Client: This site poses a mixed chemical problem. A greasy strip along a helix sits among acidic and basic side chains, so a binder must bury oil and pair charges at once. The target is a bacterial DUF4258 domain-containing protein, and the binder is an antibody Fv. Residues are numbered straight along each chain as shown.

Target sequence: MKAPKLGRQELLNRVSLALTTGEYRILPHARQRCSERDVSLPDIEVVLEQGHHVPRRDRYDERLFNWSYCFEGQSVDGMPLRVIVAFEGWMLVVTVVRLGGGLEG

Starting heavy and light chains: VH: EVQLVESGGDLVKPGGSLKLSCAASRFTDNIVLESWVRQTPDKRLEWVATINTIENKKYYPDSVKGRFTISRDNAKNTLYLQMSSLRSEDTAMYYCARVGRSHNYYWGQGTSVTVSS VL: DVVMTQTPLSLPVSLGDQASISCRSSQSLLHDDASTQLHWYLQKPGQSPKVLMYKVSKRASGVSDRFSGSGSGTDFTLKISRVEAEDLGVYFCSQFMFGKTTFGAGTKLELK

The two are predicted to dock like this:
């Protein structure tokens, strides 16, 4: 049976709780993306605290048997970011995407 | 705008029991953690209970574990602290505190508990 | 349990002085995956405590930019650039880790 998708208020509460308690982890893929894109832990937290939920990018993840949720906002220095989270007891940061840069090059 | 009001503090004998309440007059923020913190006569602060309102997890320091129980009534938006086996060292001003989204920390005015022979 | 040690316990000042308050934890509050849950509270005379700073360096709503917080690991500092009369009171640091909170003993900021 698929887990139900969290409503907006419960999602925001669970994100806020994880940030308040420190009960979250950045998964290896997301950590690698952060290293590649010069994204820090404060950048991720600012997006999750002050950014906005993008419901159209939420997806059911078959490996987690649960939904992942998309947040977008700006880093500490104004870099547009997308942060994808899921919940498995703890909040998991699944991936981070740097937006708006176009092709570098 | 949010007012937290504690009640139920009293003078009790050692070994006695007491139930504290903390009510909010208005609360529009999403609450993620609620706590009881006491201030002893020497003015030091000591945390005594926390409830995680999302997962209903409860936490206590060893000094009160097994004697104190935190709970809440969501319909009344009221936090409780059930205290038993009270000791003289439990004498303090008891504050409730709530943490909402964006780390808004709210403290009540306190209710006084005195445990004395 | 994590023990929080504040120094000094009493800090006499003149209005307009800079003030600096130290808070040290018995174990590191640094975590690879999460921000440090180190907070500061001010209790003015006759009042309940109010949050002043959270997560080391973030000011609570309405708190003057004369206040700044810094530190990492076990050593944390609260600074006041110019002390005003409204800043007088007792400053407490706290940490939150794994559902548990501990407080420092407090630093009383008072006039000379």
């Amino acid at each position: 049976m698929k887990a139900p998708k969290l409503g907006r208020q419960e999602l925001l509460n669970r994100v806020s709780l994880a940030l308040t308690t420190g009960e979250y982890r950045i998964l290896p893929h997301a950590r690698q993306r952060c290293s590649e894109r010069d994204v820090s832990l404060p950048d991720i937290e600012v997006v999750l605290e002050q950014g906005h939920h993008v419901p159209r990018r939420d997806r059911y993840d078959e490996r987690l048997f649960n939904w992942s949720y998309c947040f977008e906002g700006q880093s500490v220095d104004g870099m547009p970011l997308r942060v994808i989270v899921a919940f498995e007891g703890w909040m998991l940061v699944v991936t981070v995407v740097r937006l708006g840069g176009g092709l570098e090059g | 705008e949010v007012q937290l009001v504690e009640s139920g503090g009293d003078l009790v004998k050692p070994g006695g029991s007491l139930k504290l309440s903390c009510a909010a007059s208005r609360f529009t923020d999403n609450i993620v953690l609620e706590s009881w913190v006491r201030q002893t006569p020497d003015k030091r602060l000591e945390w005594v209970a926390t409830i995680n309102t999302i997962e209903n997890k409860k936490y206590y320091p060893d000094s009160v574990k097994g004697r104190f129980t935190i709970s809440r009534d969501n319909a009344k938006n009221t936090l409780y602290l059930q205290m038993s086996s009270l000791r003289s060292e439990d004498t303090a001003m008891y504050y409730c505190a709530r943490v909402g989204r964006s780390h808004n920390y709210y403290w009540g005015q306190g209710t006084s508990v005195t445990v004395s022979s | 349990d994590v023990v929080m040690t504040q120094t000094p316990l009493s800090l006499p000042v003149s209005l307009g002085d800079q003030a600096s308050i130290s808070c040290r934890s018995s174990q590191s509050l640094l975590h690879d995956d999460a921000s440090t849950q180190l907070h500061w509270y001010l209790q003015k005379p006759g009042q309940s405590p109010k949050v002043l700073m959270y997560k080391v360096s973030k000011r609570a709503s309405g708190v003057s930019d004369r206040f700044s917080g810094s530190g990492s690991g076990t050593d944390f500092t609260l600074k006041i650039s110019r002390v005003e009369a409204e800043d007088l009171g007792v400053y407490f640091c706290s940490q939150f880790m794994f559902g548990k909170t501990t407080f420092g003993a407090g630093t009383k900021l008072e006039l000379k």

Where do the two chains sit?

Consultant: Heavy V32, L33, N52 and I54 gather around the target's L17, while light D33 faces R25 and R31, and light K55 faces E45 and E49. All of this is computed, not measured: the structures come from a prediction model, and each effect from comparing how that model scores the interfaces.

Client: The first step combines heavy N30T/R101W with light A34N/F96L. What happens?

Consultant: The variant ranks far lower, so the start remains the running best. Before, heavy N30 only grazes N13, heavy R101 lies against L12, light A34 against G22 and Y24, and light F96 against T21. Afterwards the model can't place the binder with confidence, so there are no new contacts to read and no way to single out one mutation.

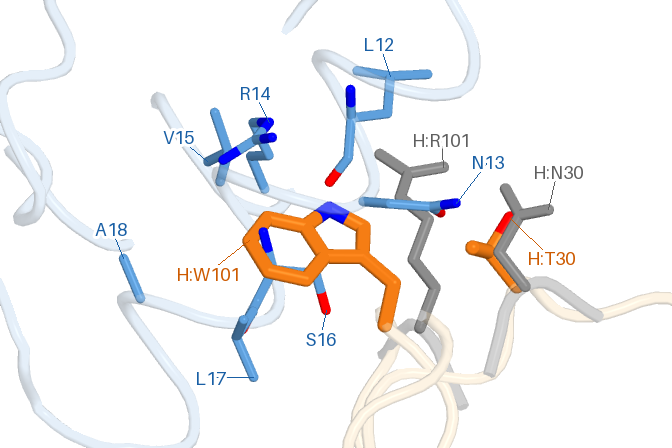
Heavy N30T and R101W laid onto the earlier pose, with old side chains gray, new ones orange and target residues, including L12, N13 and L17, blue. Only one of the repeated predictions is pictured each time, with dashes for its possible hydrogen bonds; some don't hold up in repeat predictions, and the text doesn't count them.

Client: Next, light F96A alone, in the third light loop. That trades a large aromatic ring for a methyl group beside T21.

Consultant: It ranks higher, and A96 is carried forward. The alanine itself makes only slight contact with T20 and T21. Its neighbour, light F98, now forms a backbone-to-backbone hydrogen bond with T21 and rests against G22 and E23. A likely reason is that the smaller side chain leaves room for the loop to settle closer.

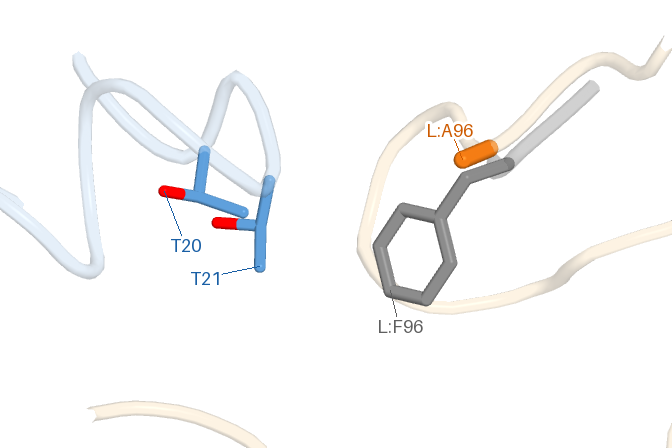
Light F96A beside the target's T20 and T21.

Client: Heavy N30D puts a negative charge at the edge of the first heavy loop. Does it matter?

Consultant: It is predicted to be harmless, ranking about level, and the running best keeps N30. The asparagine has only slight contact with Q9 and N13, and the aspartate has no lasting contact at all. Presumably there is little here to lose.

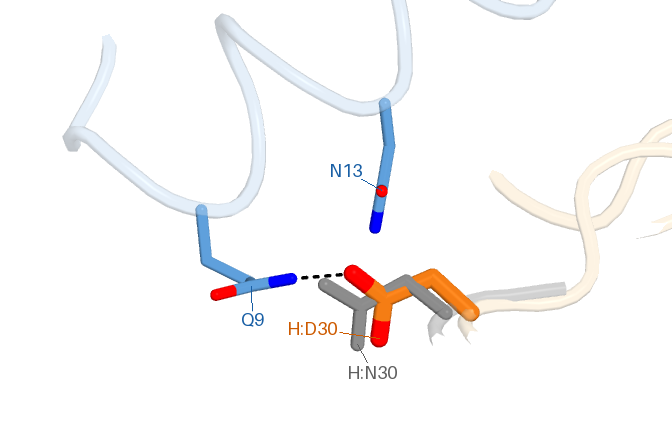
Heavy N30D near the target's Q9 and N13.

Client: Now a broader step: heavy V32M/I54M with light D32I/S35R.

Consultant: The predicted effect is strongly negative, and none of the four is kept. In the running best, heavy V32 nestles against N13, S16 and L17, and heavy I54 against N13, R14 and L17. Light D32 hydrogen-bonds to R31 through its own backbone, and light S35 bonds to E45 through its side chain. The variant has no reliable predicted placement, so the contacts can't say which mutation does the damage.

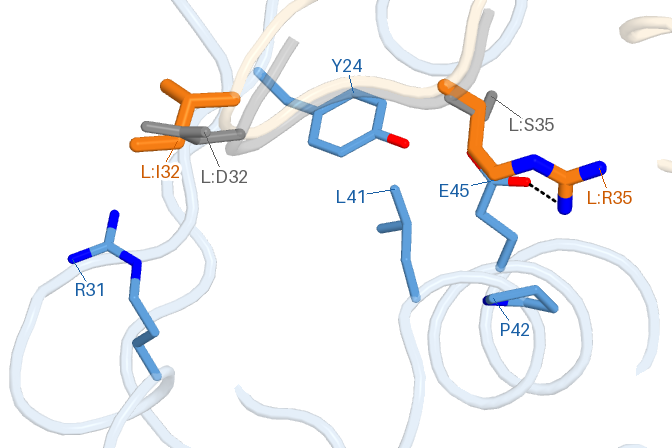
Light D32I and S35R near the target's Y24, R31, L41 and E45.

Client: Light D33L swaps an acid for a greasy side chain in the first light loop, next to two arginines. How does it fare?

Consultant: It ranks lower, and D33 stays. The aspartate forms salt bridges with both R25 and R31. The leucine rests on I26 and R31 instead, and an uncharged side chain can't pair with either arginine, which probably explains the drop. Light D32 picks up a salt bridge with R31, but heavy R101 loses its hydrogen bond to N13.

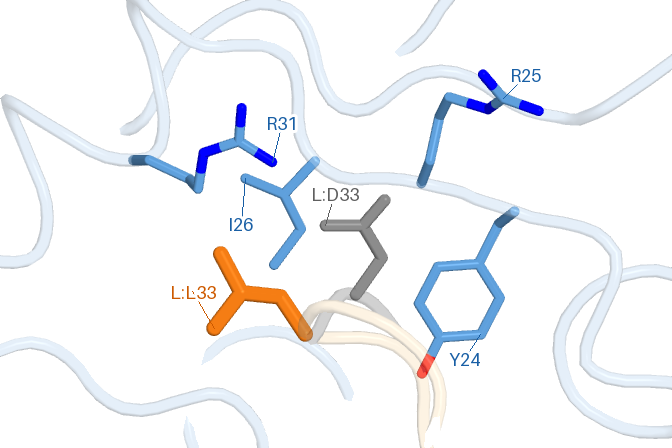
Light D33L among the target's R25, I26 and R31.

Client: Heavy E55T, in the second heavy loop, removes another acid. This one faces R14.

Consultant: That is predicted to be harmful, so E55 stays. The glutamate's salt bridge with R14 disappears, and the threonine makes no steady contact with the target. Heavy R101 gains a backbone hydrogen bond to S16, which evidently doesn't compensate. Loss of the charge pair is the likeliest reason.

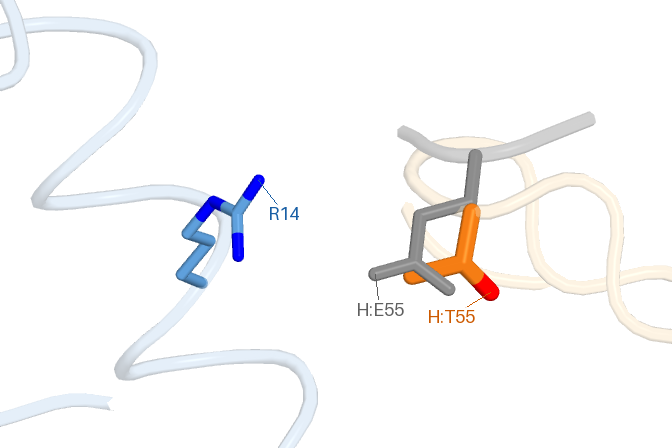
Heavy E55T facing the target's R14.

Client: What if the acid at light 33 is kept but lengthened? The step is light D33E/F98Q.

Consultant: This also ranks lower, and neither mutation is adopted. E33 keeps the salt bridge with R31 but loses the one with R25. Q98 retains the backbone pairing with T21 and touches E23, but gives up G22 and W90. Heavy R101 again loses its bond to N13. Both positions lose contacts, so the blame can't be divided.

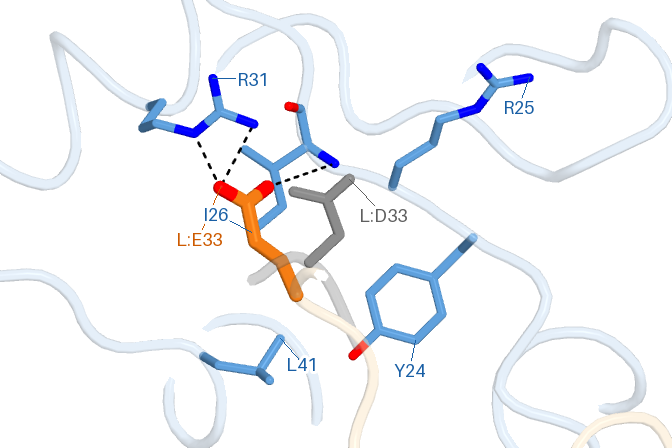
Light D33E near the target's R25, I26 and R31.

Client: Heavy V32L/R101L makes one greasy residue larger and replaces a charged one with grease.

Consultant: The pair ranks lower, and V32 and R101 remain. L32 touches the same N13, S16 and L17 as the valine did. R101, however, hydrogen-bonds to Q9 and N13 and lies against L12 and S16, whereas L101 merely brushes S16. Leucine's side chain can't form hydrogen bonds, so position 101 is the likelier source, though the pair was never split.

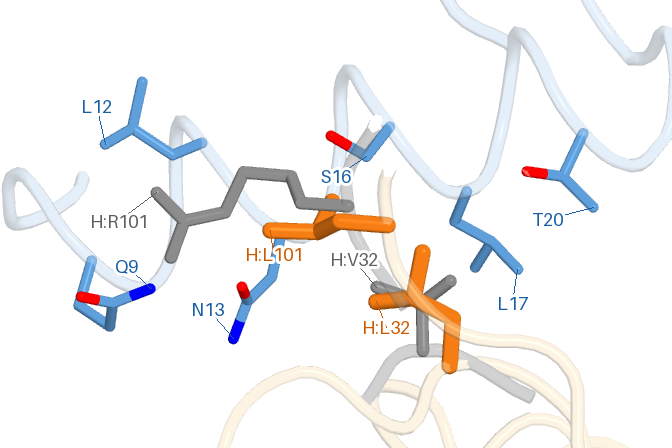
Heavy V32L and R101L near the target's Q9, N13, S16 and L17.

Client: Then heavy I54F/R101V/S102T with light F98S.

Consultant: This ranks far lower, and nothing is carried forward. I54, R101 and F98 all hold contacts in the running best, while S102 has no steady one. The model finds no dependable placement for the variant, so the contacts offer no explanation beyond the fact that three contact positions change together.

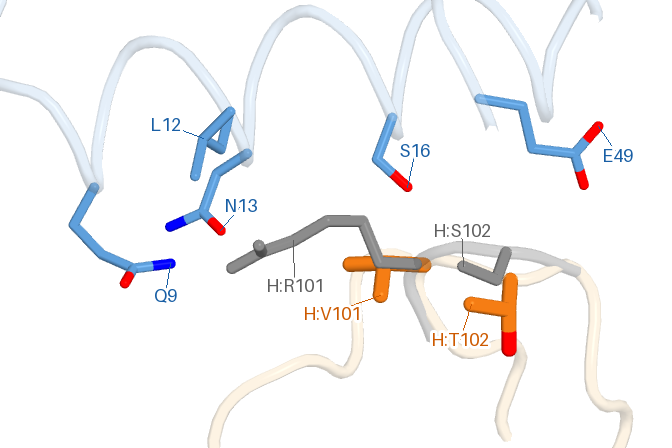
Heavy R101V and S102T near the target's Q9, L12, N13 and E49.

Client: Heavy N52R/light S35R adds two positive charges, with target acids nearby. Does that help?

Consultant: No, the predicted effect is negative, and both original residues stay. On paper the contacts look richer. R52 still lies against L17 and adds a salt bridge with E23, while R35 reaches L41, P42 and E45 and forms a salt bridge with E45. The only listed loss is heavy R101's bond to N13. The contacts don't really explain this result.

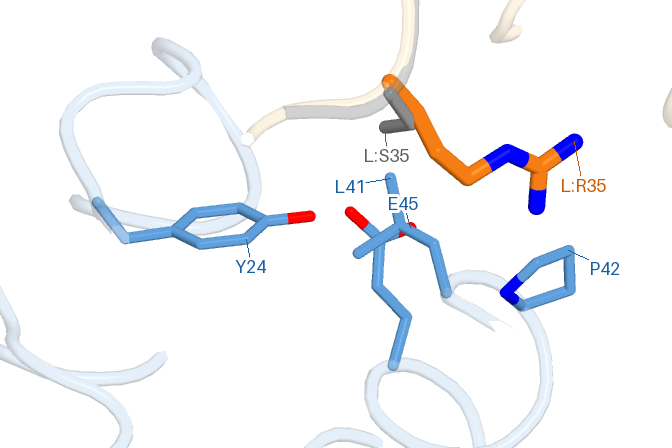
Light S35R near the target's Y24, L41, P42 and E45.

Client: Heavy N52D/light Q37L introduces an acid on one chain and a greasy residue on the other.

Consultant: The pair ranks higher, so D52 and L37 join A96 in the running best. D52 keeps N52's contact with L17. L37 stays against T21 but loses Q37's hydrogen bond to the backbone of L19, and light K55 loses its own bond there too. With two bonds gone and none gained, the contacts don't account for the rise, and neither mutation can claim it alone.

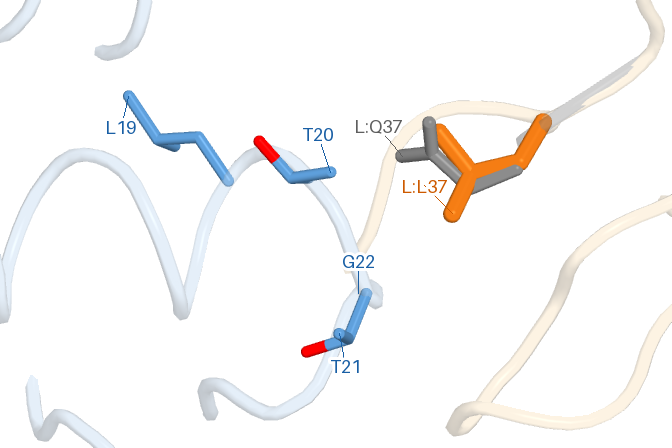
Light Q37L near the target's L19, T20 and T21.

Client: Heavy I54V trims one carbon from a side chain in the greasy cluster. Is that noticeable?

Consultant: Hardly. It ranks about level, and I54 is retained. Valine touches the same N13, R14 and L17. Both side chains are compact, branched and greasy, which probably makes them interchangeable here.

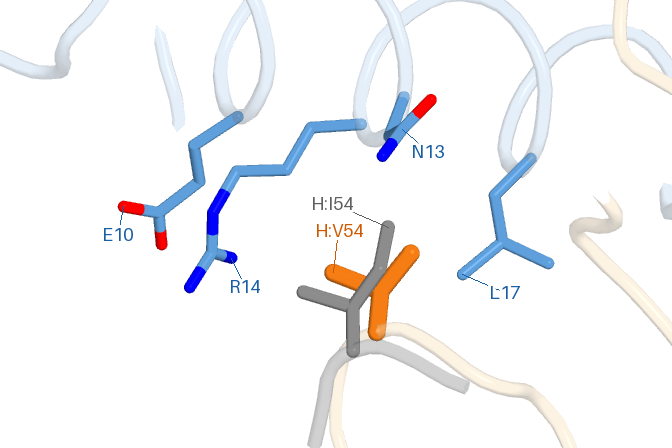
Heavy I54V near the target's N13, R14 and L17.

Client: Heavy Y59H, at the edge of the second heavy loop, replaces a tyrosine that faces E23.

Consultant: It is predicted to be neutral, and Y59 stays. The tyrosine's hydrogen bond to E23 is lost, histidine finds no steady partner, and heavy E55 no longer rests against R14. Since the ranking barely moves, the bond to E23 seems to contribute little.

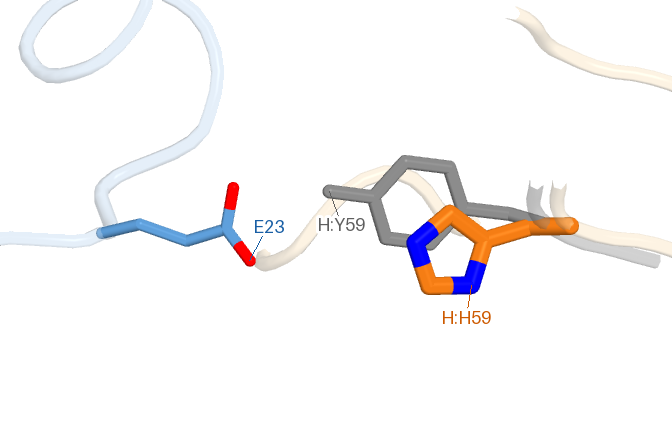
Heavy Y59H facing the target's E23.

Client: Heavy I54V returns, now joined by light F98K.

Consultant: The double mutant ranks lower, and neither change is kept. V54 again matches isoleucine's contacts and was harmless alone on this same background, so suspicion falls on F98K. K98 keeps the backbone pairing with T21 and contact with W90 but swaps G22 for E23. Heavy K57 and Y59 both lose their links to E23, and heavy R101 loses its bond to Q9, while heavy V32 gains S16. Losing the aromatic surface is a plausible cause.

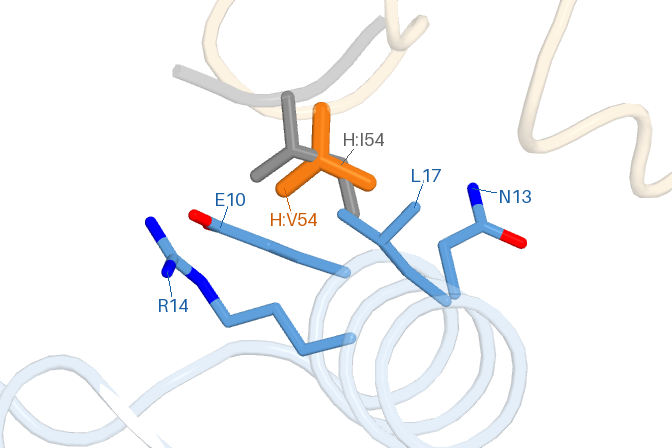
Heavy I54V near the target's E10, N13, R14 and L17.

Client: Back to the edge of the first heavy loop with heavy N30H.

Consultant: Again the ranking is about level, and N30 stays. Histidine lightly meets N13, where asparagine lightly met both Q9 and N13. As with aspartate, so slight a contact leaves little to gain or lose.

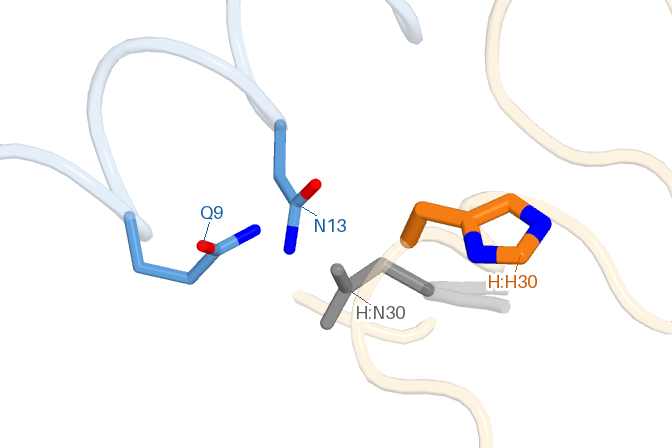
Heavy N30H near the target's Q9 and N13.

Client: Heavy D29P/H103F with light D32E/A34T changes both chains. What does the model make of it?

Consultant: It ranks higher, and all four are carried forward. The clearest change is at heavy 103, where histidine's hydrogen bond to E49 gives way to phenylalanine resting on T20. P29 has no steady contact, E32 still only grazes R31, and T34 keeps A34's contacts with G22 and Y24. Elsewhere, heavy N30 now bonds to Q9, heavy V32 reaches S16, and light D33 bonds to the backbone of I26, while heavy R101 loses Q9 and S16. Extra greasy contact from F103 may help, but no variant isolates it.

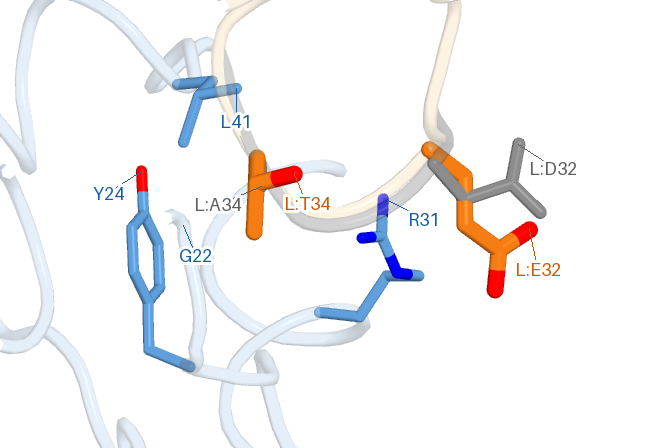
Light D32E and A34T near the target's G22, Y24 and R31.

Client: Heavy Y59E with light S35Y/K55Y/F98N touches several contact positions at once.

Consultant: The predicted effect is strongly negative, and all four are dropped. K55's salt bridges with E45 and E49 vanish, as Y55 bonds only to the backbone of L19. Y35 and N98 keep just slight contacts, and E59 has none that lasts. Light Y54 and K58 do find E49, but heavy L33 loses T21, heavy E55 loses its packing against R14, and light D33 loses its bond to I26. Tyrosine can't replace lysine's positive charge, which is probably part of the problem, though the four changes can't be separated.

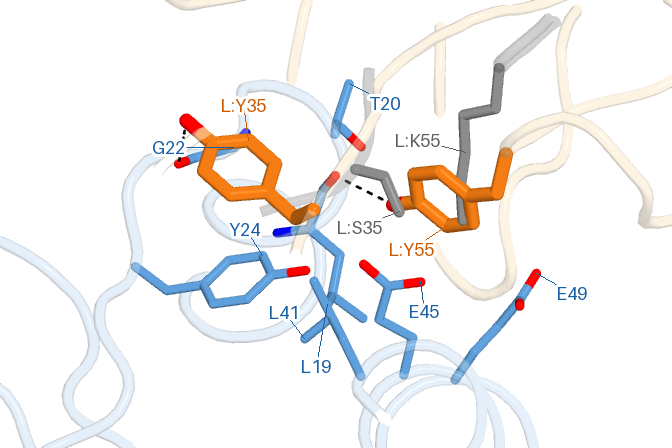
Light S35Y and K55Y near the target's L19, Y24, E45 and E49.

Client: And heavy L33I/D52E/Y59R/G100R?

Consultant: Together they are predicted to be harmless, ranking about level, so the running best is unchanged. I33 keeps L17 but loses T21. E52 still meets L17 but sits close to E23, a like charge. R59 forms a salt bridge with E23, while heavy K57 loses its own. R100 has no steady contact, and S16 passes from heavy V32 to heavy R101. Gains and losses may roughly cancel.

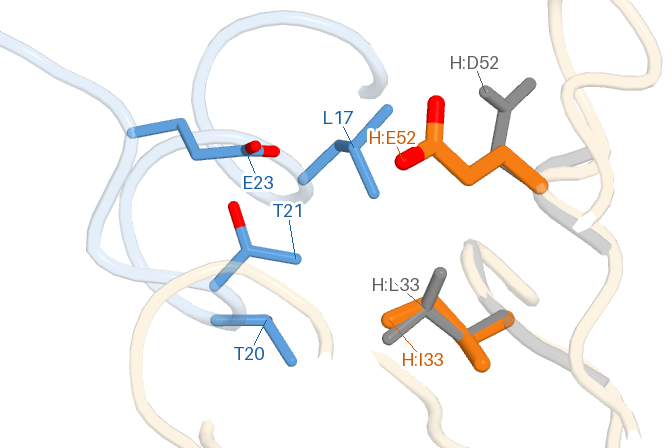
Heavy L33I and D52E near the target's L17, T20, T21 and E23.

Client: Which design stands at the top, then?

Consultant: The one carrying heavy D29P/N52D/H103F and light D32E/A34T/Q37L/F96A. It ranks far above the start, with a confidently predicted interface, though whether it truly binds is unknown.

Final heavy and light chains: VH: EVQLVESGGDLVKPGGSLKLSCAASRFTPNIVLESWVRQTPDKRLEWVATIDTIENKKYYPDSVKGRFTISRDNAKNTLYLQMSSLRSEDTAMYYCARVGRSFNYYWGQGTSVTVSS VL: DVVMTQTPLSLPVSLGDQASISCRSSQSLLHEDTSTLLHWYLQKPGQSPKVLMYKVSKRASGVSDRFSGSGSGTDFTLKISRVEAEDLGVYFCSQAMFGKTTFGAGTKLELK

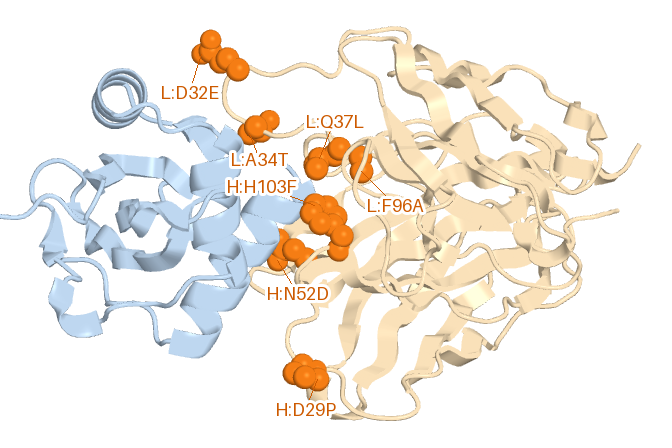
The whole final complex, with the target pale blue, the binder pale orange and the side chains that differ from the start shown as orange spheres.

Client: What does this target want from a binder?

Consultant: The predictions favor compact, greasy side chains around L17: heavy V32, L33 and I54. Valine serves as well as isoleucine at 54, while methionine and phenylalanine there appear only in combinations that rank far lower.

Around that core, they favor matched charges. Heavy E55 should stay acidic for R14. Light D33 suits R25 and R31; leucine ranks lower, and so does glutamate, though only alongside F98Q. Light K55 offers E45 and E49 a positive charge, and its one replacement, tyrosine, falls within a poor combination.

Along T21, they favor a small residue at light 96 and an aromatic at light 98. Every polar replacement at 98 sits in a lower-ranking variant, with lysine the best isolated case. Light S35 is best left small, since arginine and tyrosine both appear only in variants that drop. Heavy R101 also looks worth keeping, though its replacements were never tested alone.

Heavy N30 is forgiving, and heavy Y59 tolerates histidine. The main things to avoid are removing an acid that faces an arginine, and assuming that an added salt bridge must help: the double arginine step gains two and still ranks lower.